# Fitting a nanobody to thioredoxin

The surface this nanobody covers on thioredoxin from Alicyclobacillaceae is a short stretch of helix and the loops around it. A tryptophan and a proline offer nonpolar faces there, among charged side chains and exposed loop backbone.

Target sequence: MEEIRTSDRYREAVQSGRVVVEFYATWCPDCRRIEPYLGEWEEKYRGQFTLIRVNRDEVPELAEELQILGIPTFLVYDQGREVKRLFSRDAKSKEQVEQFLDKAYA

Starting nanobody: QVQLVESGGALVQPGGSLRLSCAASGFTFSDLDMRWYRQAPGKEREWVAGIDDDGSFTSYEDSVEGRFTISRDDARNTVYLQMNSLKPEDTAVYYCAASEKETPYPGEDYWGQGTQVTVSS

Co-folded model of the target and the binder:
């Protein structure tokens, strides 16, 4: 799973295809709750979309530009255009995130 | 005037217990993810424990899991760290930190001033 460390790389990574991005922070309780499942999700959704992540605290200008309201937040891109967003209050469990990812491009 | 104030730090013997408190004021407390950090002399500040805004999930750094318990009392706008089986390596200044769950970035992390815990014979 790619960790995005700059705004320039972010723009390149989401420019084409189907990409889902997790914004997170290492201290975040809900981010830590779902972290054990990220590898499982990368494998489960291989062939449907690419899963990448951004540490909000490492790329703060990007988080501001995208108006990240809380963490974790998931953004769904289709050919460089954001089409859906999962807000942090709805991303507190494996089940909530999987329901969102299952329908990300539906 | 948002403020976090820690209390309860003390000198204790190895194997002892302490409860730290962190009183939050000027916040809507139910919007806060709360955390404890510690900084030992000559070391980087490290995350110790966290509790989410509704109290449904807690997490701990490996060396304190099973010995420390984070909890919150929303009626008192206070977060606690119960520390049991204290060891000399737990000696540090302990800091409370808060972040609002749904705030536009750059949302501020808020920090207390810290409370000294010393574990020594």
């Amino acid at each position: 799973m790619e960790e995005i460390r700059t705004s320039d790389r972010y723009r390149e990574a989401v420019q084409s295809g189907r990409v889902v991005v997790e914004f997170y922070a290492t201290w975040c309780p809900d981010c830590r709750r779902i972290e054990p499942y990220l590898g499982e999700w990368e494998e489960k959704y291989r062939g449907q979309f690419t899963l990448i992540r951004v540490n909000r605290d490492e790329v703060p200008e990007l988080a501001e530009e995208l108006q990240i309201l809380g963490i974790p937040t998931f953004l769904v891109y289709d050919q460089g255009r954001e089409v859906k967003r999962l807000f942090s209050r709805d991303a507190k469990s494996k089940e909530q995130v999987e329901q969102f990812l299952d329908k990300a491009y539906a | 005037q948002v403020q976090l104030v820690e209390s309860g730090g003390a000198l204790v013997q190895p194997g002892g217990s302490l409860r730290l408190s962190c009183a939050a004021s000027g916040f809507t407390f139910s919007d806060l993810d709360m955390r404890w950090y510690r900084q030992a002399p000559g070391k980087e500040r490290e995350w110790v424990a966290g509790i989410d805004d509704d109290g449904s999930f807690t997490s701990y750094e490996d060396s304190v899991e099973g010995r420390f318990t984070i909890s919150r009392d929303d009626a008192r706008n206070t977060v606690y760290l119960q520390m049991n089986s204290l060891k000399p390596e737990d000696t540090a200044v302990y800091y409370c930190a808060a972040s609002e769950k749904e705030t536009p970035y750059p949302g501020e992390d808020y920090w207390g001033q810290g409370t000294q815990v010393t574990v020594s014979s």

The structures and the effect of every mutation are inferred by computer modelling, with nothing measured. Residues are numbered sequentially along each chain, without an antibody numbering scheme.

At the start, the binder's CDR2 loop lies against the helix bearing target P29, D30, R32 and R33. Residues from CDR1, CDR3 and the framework gather around target W27, and CDR3 also reaches the target loops near I71 and S88. Each candidate is made from the working design, the best so far, and compared with it.

## 1. D54I

What happens when binder D54 in CDR2 becomes isoleucine? Predicted affinity falls sharply. The aspartate only grazes target K92, yet with isoleucine the model cannot place the binder reliably. So faint a contact hardly explains the loss, though the charge or the shape of the loop may matter.

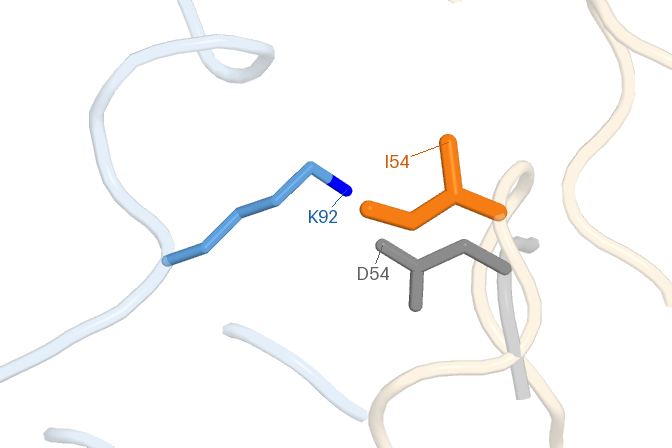
D54I near target K92, with the old side chain in gray, the new one in orange and target residues in blue. Dashes in these pictures mark polar contacts in a single prediction; a bond that most other predictions lack is treated as absent in the text.

## 2. D52N

How does the design respond to D52N, which turns an acid in CDR2 into an amide? The modelled interaction gets stronger, and this candidate becomes the working design. Aspartate forms salt bridges with target R33 and K92 but sits close to the negative target D30. Asparagine gives up those bridges, stays against target P29 and hydrogen bonds to D30. Turning a repulsion into a hydrogen bond apparently outweighs the lost charge pairs.

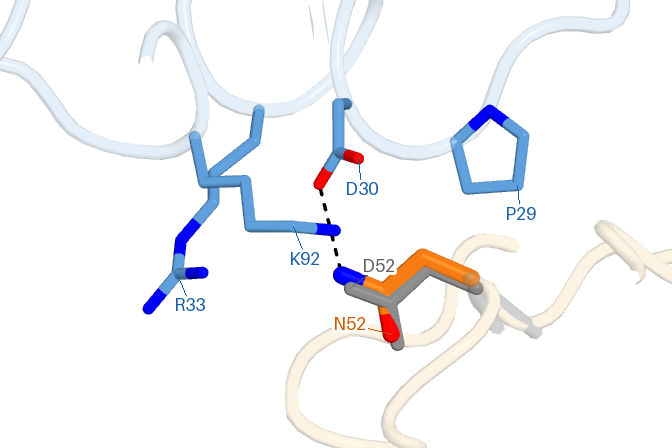
D52N with target P29, D30, R33 and K92.

## 3. Y105F

Does removing a hydroxyl from CDR3 with Y105F make a difference? Predicted affinity is about the same, so tyrosine stays. It rests against target R56, P60 and A63, whereas phenylalanine makes no lasting contact. Those contacts seem to contribute little.

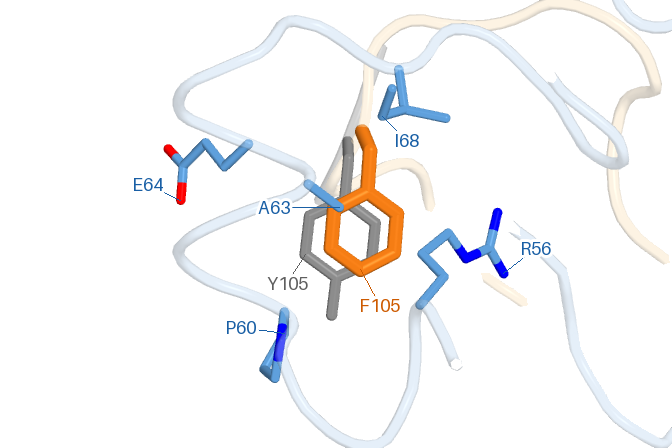
Y105F with target R56, P60, A63 and E64.

## 4. F57I

What if the ring of binder F57 in CDR2 gives way to isoleucine? By the model, this candidate is far less likely to bind. Phenylalanine lies across target P29, R32 and R33, and no dependable binding arrangement emerges with isoleucine. A flat ring can cover proline and the long side chains of arginine in a way that a shorter, branched group probably cannot.

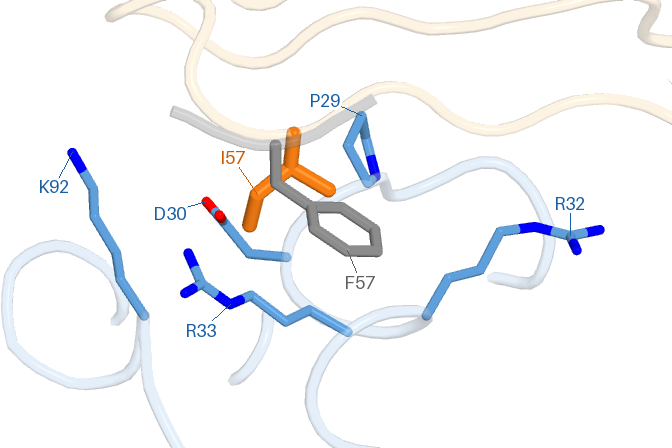
F57I with target P29, D30, R32 and R33.

## 5. R35M

What comes of R35M, which removes a positive charge from CDR1? The modelled interaction is essentially unchanged, and the working design keeps arginine. Both side chains lean on target W27. This suggests that the position works through a long chain touching the ring, with the charge dispensable.

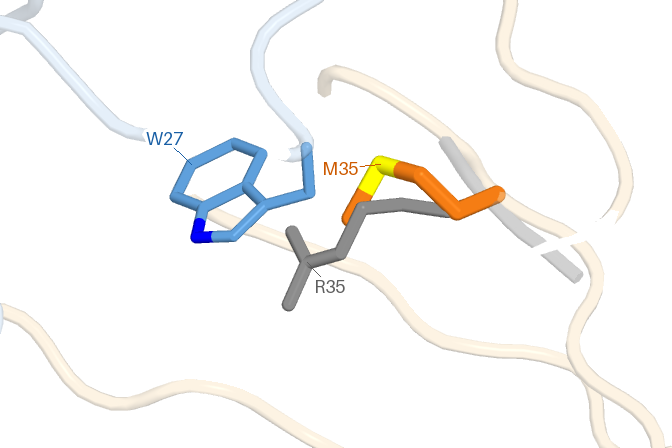
R35M beside target W27.

## 6. K101H

How does histidine fare in place of binder K101 in CDR3? The modelled interaction gets much weaker. Lysine forms a salt bridge with target D30 and hydrogen bonds to the backbone of target I71, while its own backbone bonds to target S88. Histidine engages only S88. Shorter and usually neutral, it is unlikely to deliver a positive charge to the same spot.

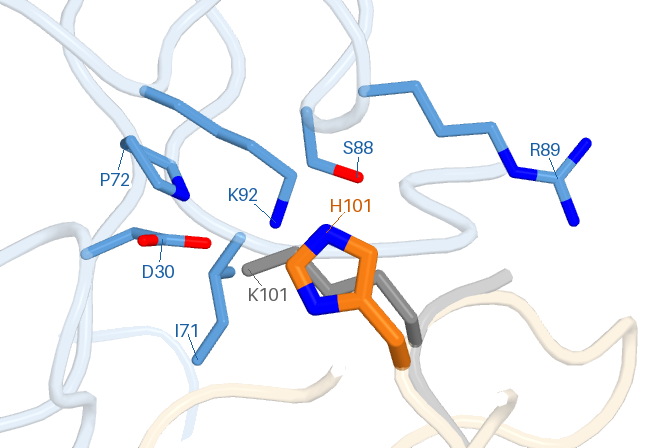
K101H with target D30, I71, S88 and K92.

## 7. R35S

What does a small polar side chain do at binder position 35? With R35S, predicted affinity drops steeply. Arginine touches target W27, but the serine candidate has no reliable placement on the target. Since methionine is tolerated, the likely cause is lost reach and nonpolar surface more than lost charge.

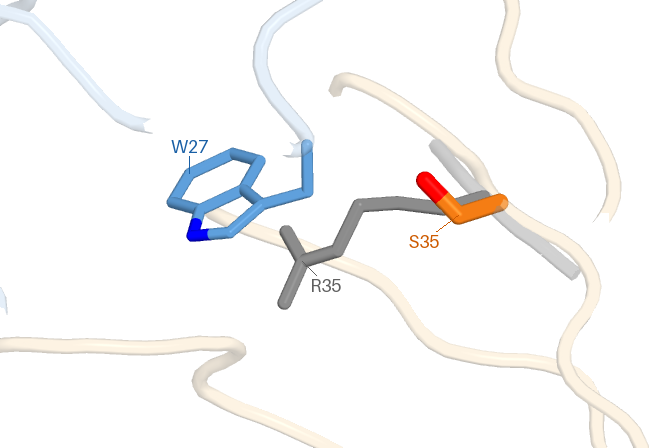
R35S beside target W27.

## 8. E102Y

What follows when binder E102 in CDR3 becomes tyrosine? Predicted affinity decreases. Glutamate hydrogen bonds to target S88 and the backbone of target R89, while tyrosine simply lies against R89. Elsewhere, binder T103 gains a backbone hydrogen bond to target R56 and binder P106 meets target D57 and P60, but binder W47 leaves target W27. The new contacts apparently do not repay the losses.

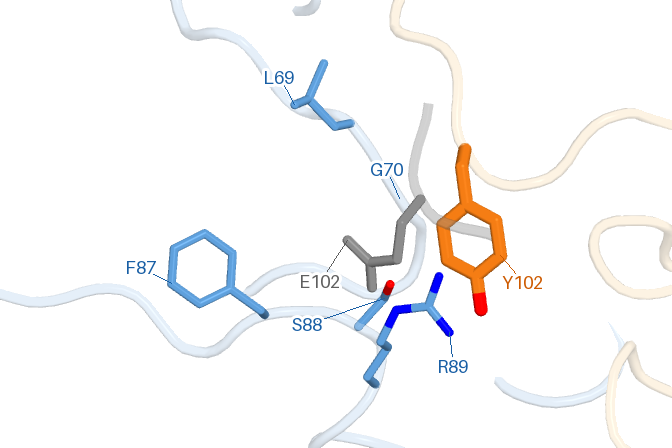
E102Y with target L69, G70, S88 and R89.

## 9. K101N

Can a neutral hydrogen bond donor stand in for binder K101? K101N makes binding much less likely in the model, which settles on no clear complex. Asparagine cannot reproduce the salt bridge to target D30, and it is probably too short to reach the backbone of target I71 as lysine does.

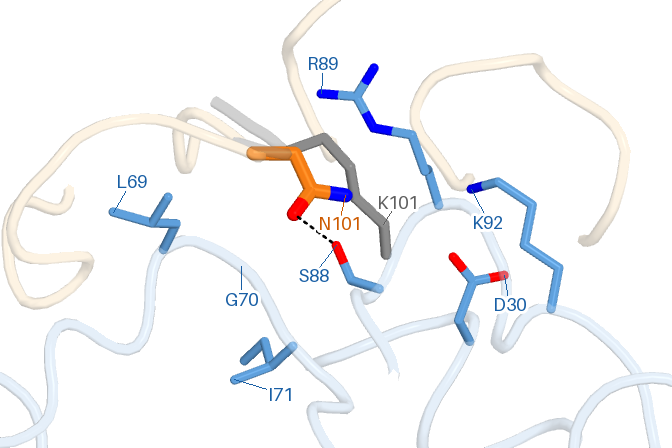
K101N with target D30, G70, I71 and S88.

## 10. S99V

What is the effect of S99V, which makes a small CDR3 residue more hydrophobic? The modelled interaction weakens. Serine and valine both touch target W27, so the contacts do not explain the difference. Valine's branch may fit less comfortably, or the hydroxyl may help to hold the loop.

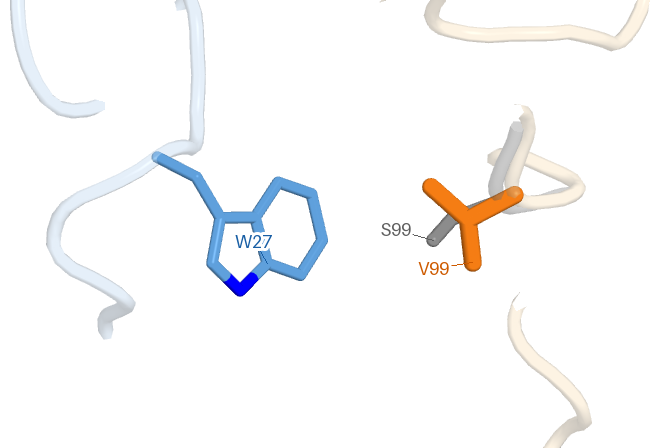
S99V beside target W27.

## 11. D53R

What does reversing a CDR2 charge with D53R do? It brings a large decrease in predicted affinity. Aspartate lies near the like charge of target D30 but forms a salt bridge with target K92. With arginine, the binder's position becomes uncertain. Arginine could in principle pair with D30, so the result suggests that complementing K92 matters more here.

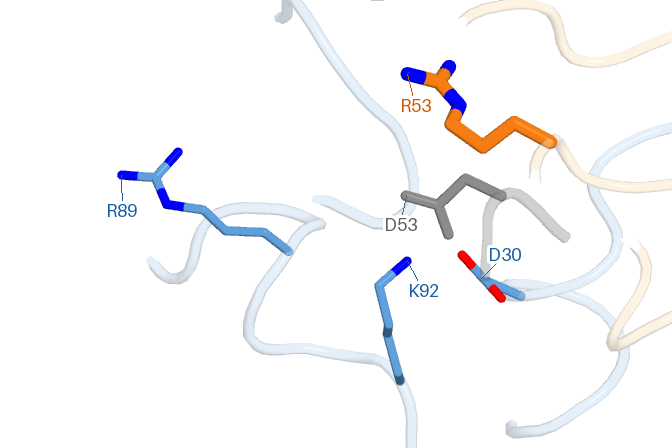
D53R with target D30, R89 and K92.

## 12. P104L

Does it matter if the rigid binder P104 in CDR3 becomes leucine? The candidate is about as likely to bind as before, by the model, and proline is retained. Proline touches target L69, while leucine finds no steady partner. Neither that contact nor proline's stiffness appears essential.

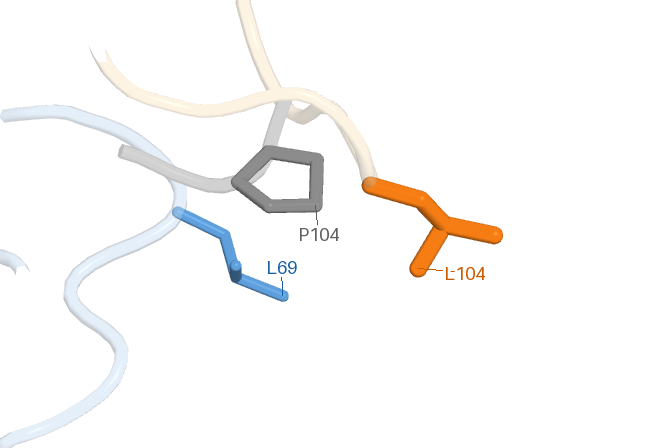
P104L beside target L69.

## 13. K101Y

How does a large aromatic residue behave at binder position 101? K101Y greatly weakens the modelled interaction. No trustworthy complex replaces the one in which lysine links target D30 and I71. Tyrosine has length and a hydroxyl but no positive charge. Together with histidine and asparagine, it points to a need for a slender chain with a charged tip.

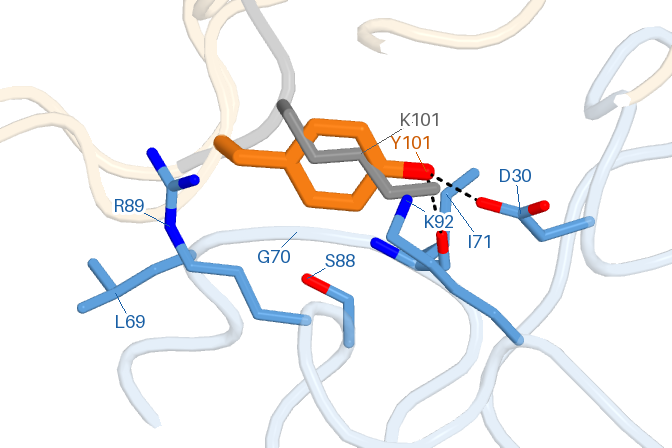
K101Y with target D30, G70, I71 and S88.

## 14. F57M

What happens with flexible methionine in place of binder F57? Predicted affinity is much lower. Methionine still meets target P29 and R33 but misses R32. Binder S59 gains contacts with target W27 and P29, and binder E102 pairs with target R89, while binder D33 and S99 lose touch with P29 and W27 respectively. As with isoleucine, hydrophobic character seems insufficient without the ring's breadth.

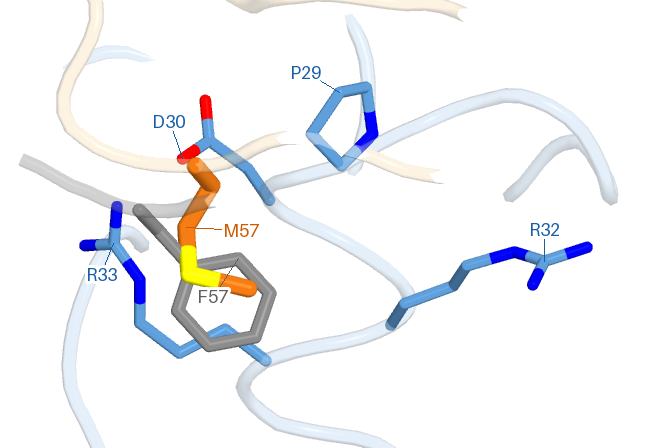
F57M with target P29, D30, R32 and R33.

## 15. E100G

What if E100G removes a CDR3 side chain altogether? The modelled interaction gets much stronger, and the mutation joins D52N in the working design. Glutamate has no stable target contact, and glycine only brushes target L69 and G70. Nearby, binder E102 exchanges its hydrogen bonds to target S88 and R89 for a salt bridge with R89. Glycine may let the loop settle more favorably, or it may help by removing an unpaired charge.

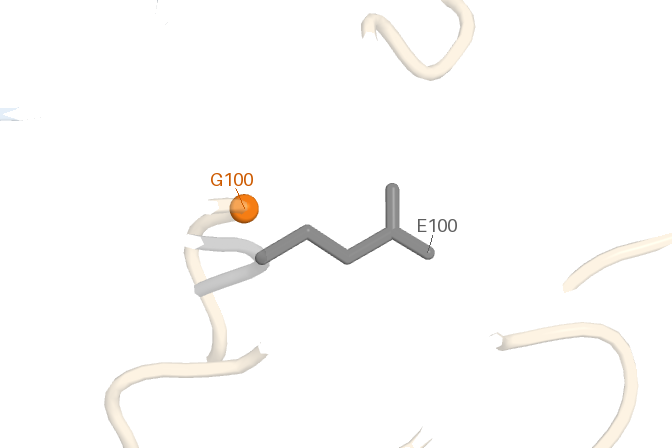
E100G, with no target residue close enough to be drawn.

## 16. D33S

How does the design take D33S, which removes an acid from CDR1? It becomes far less likely to bind, by the model. Aspartate sits against target P29 and near target D30, and the serine candidate yields no convincing complex. Relief of charge repulsion might be expected to help, as it seems to at binder position 52. Perhaps the fit against P29 or a structural role within the binder counts for more.

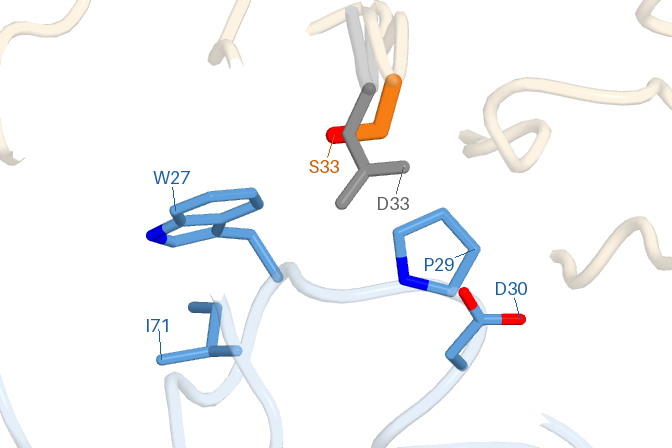
D33S with target W27, P29, D30 and I71.

## 17. R35Y

What does an aromatic ring bring to binder position 35? R35Y lowers predicted affinity. Tyrosine keeps the contact with target W27, and binder K101 gains one with target S88, so the contacts give no clear cause. Set beside methionine and serine, the result suggests that this position suits a side chain that is both long and flexible.

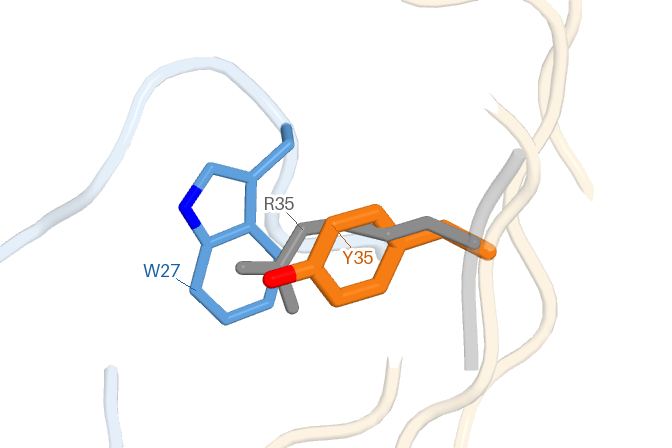
R35Y beside target W27.

## 18. E108R

What results from a charge reversal in CDR3, E108R? Predicted affinity increases, and the mutation is carried into the working design. Neither side chain holds a steady contact with the target, so no direct interaction accounts for the gain. Longer-range electrostatics or a shift in the loop's preferred shape could be responsible.

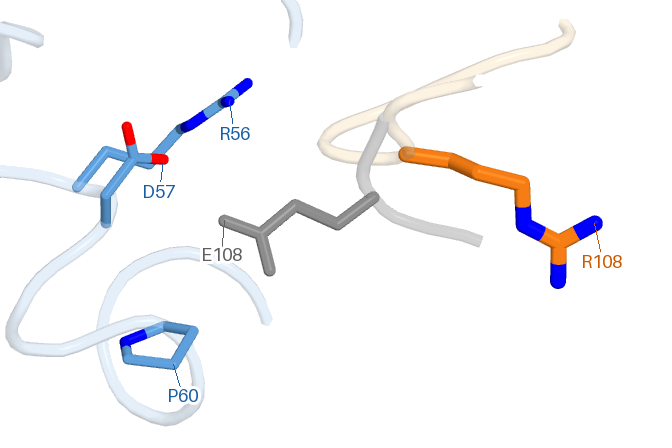
E108R with target R56, D57 and P60.

## 19. D54L

How does leucine compare with aspartate at binder position 54? With D54L the modelled interaction is much weaker, and aspartate stays. Leucine presses against target K92, which aspartate scarcely reaches, but binder S56 loses its hydrogen bond to target R33. Both leucine and isoleucine are costly here, which suggests that this part of CDR2 needs a small polar or acidic residue.

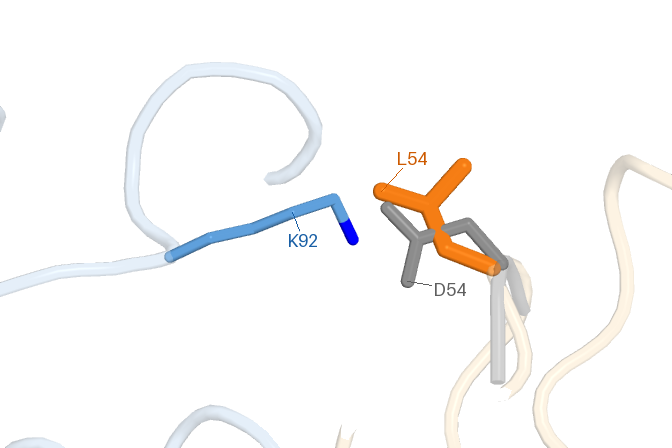
D54L near target K92.

## The resulting design

The best design of the series is candidate 18, which carries D52N, E100G and E108R. Its predicted affinity is far higher than that of the start, and its interface is modelled with confidence.

Final nanobody: QVQLVESGGALVQPGGSLRLSCAASGFTFSDLDMRWYRQAPGKEREWVAGINDDGSFTSYEDSVEGRFTISRDDARNTVYLQMNSLKPEDTAVYYCAASGKETPYPGRDYWGQGTQVTVSS

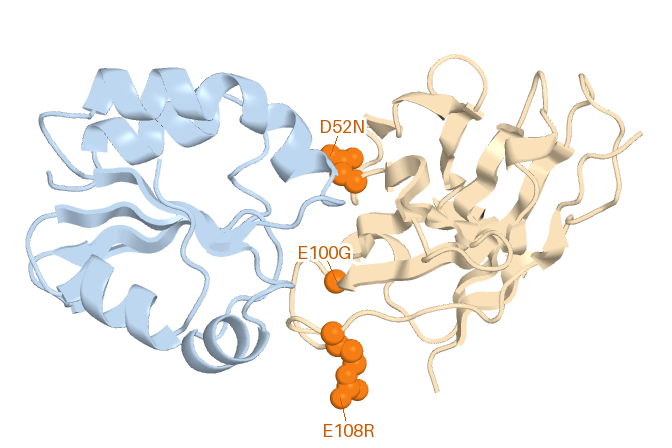
The whole final complex, with the target in pale blue, the binder in pale orange and the side chains that differ from the start as orange spheres.

## What this target wants from a binder

On the target's helix, the predictions favor a broad aromatic ring at binder position 57, spanning target P29, R32 and R33, with binder S56 hydrogen bonding to R33. Target D30 is best served by neutral asparagine at binder position 52 and lysine at 101, which also bonds to the target backbone at G70 and I71.

Around target W27, the favored arrangement has binder W47, a small serine at 99 and a long, flexible side chain at 35, either arginine or methionine. Acids meet the target's positive loop residues: binder D53 pairs with K92, binder E102 with R89 and binder D109 with R56, although position 109 is never varied. Within CDR3, the predictions also favor glycine at 100 and arginine at 108 despite little or no direct contact, while positions 104 and 105 tolerate the mutations tried.

The changes to avoid in the binder, by the model, are replacing K101, trading F57 for an aliphatic chain, reversing the charge of D53, making position 54 or 99 hydrophobic, shortening residue 35 to serine, and putting tyrosine at 35 or 102. Binder D33 is also worth keeping. Like D52 and D53, it starts near the negative charge of target D30, yet among the mutations tried at these acids only D52N raises predicted affinity, so each apparent repulsion has to be judged in its own surroundings.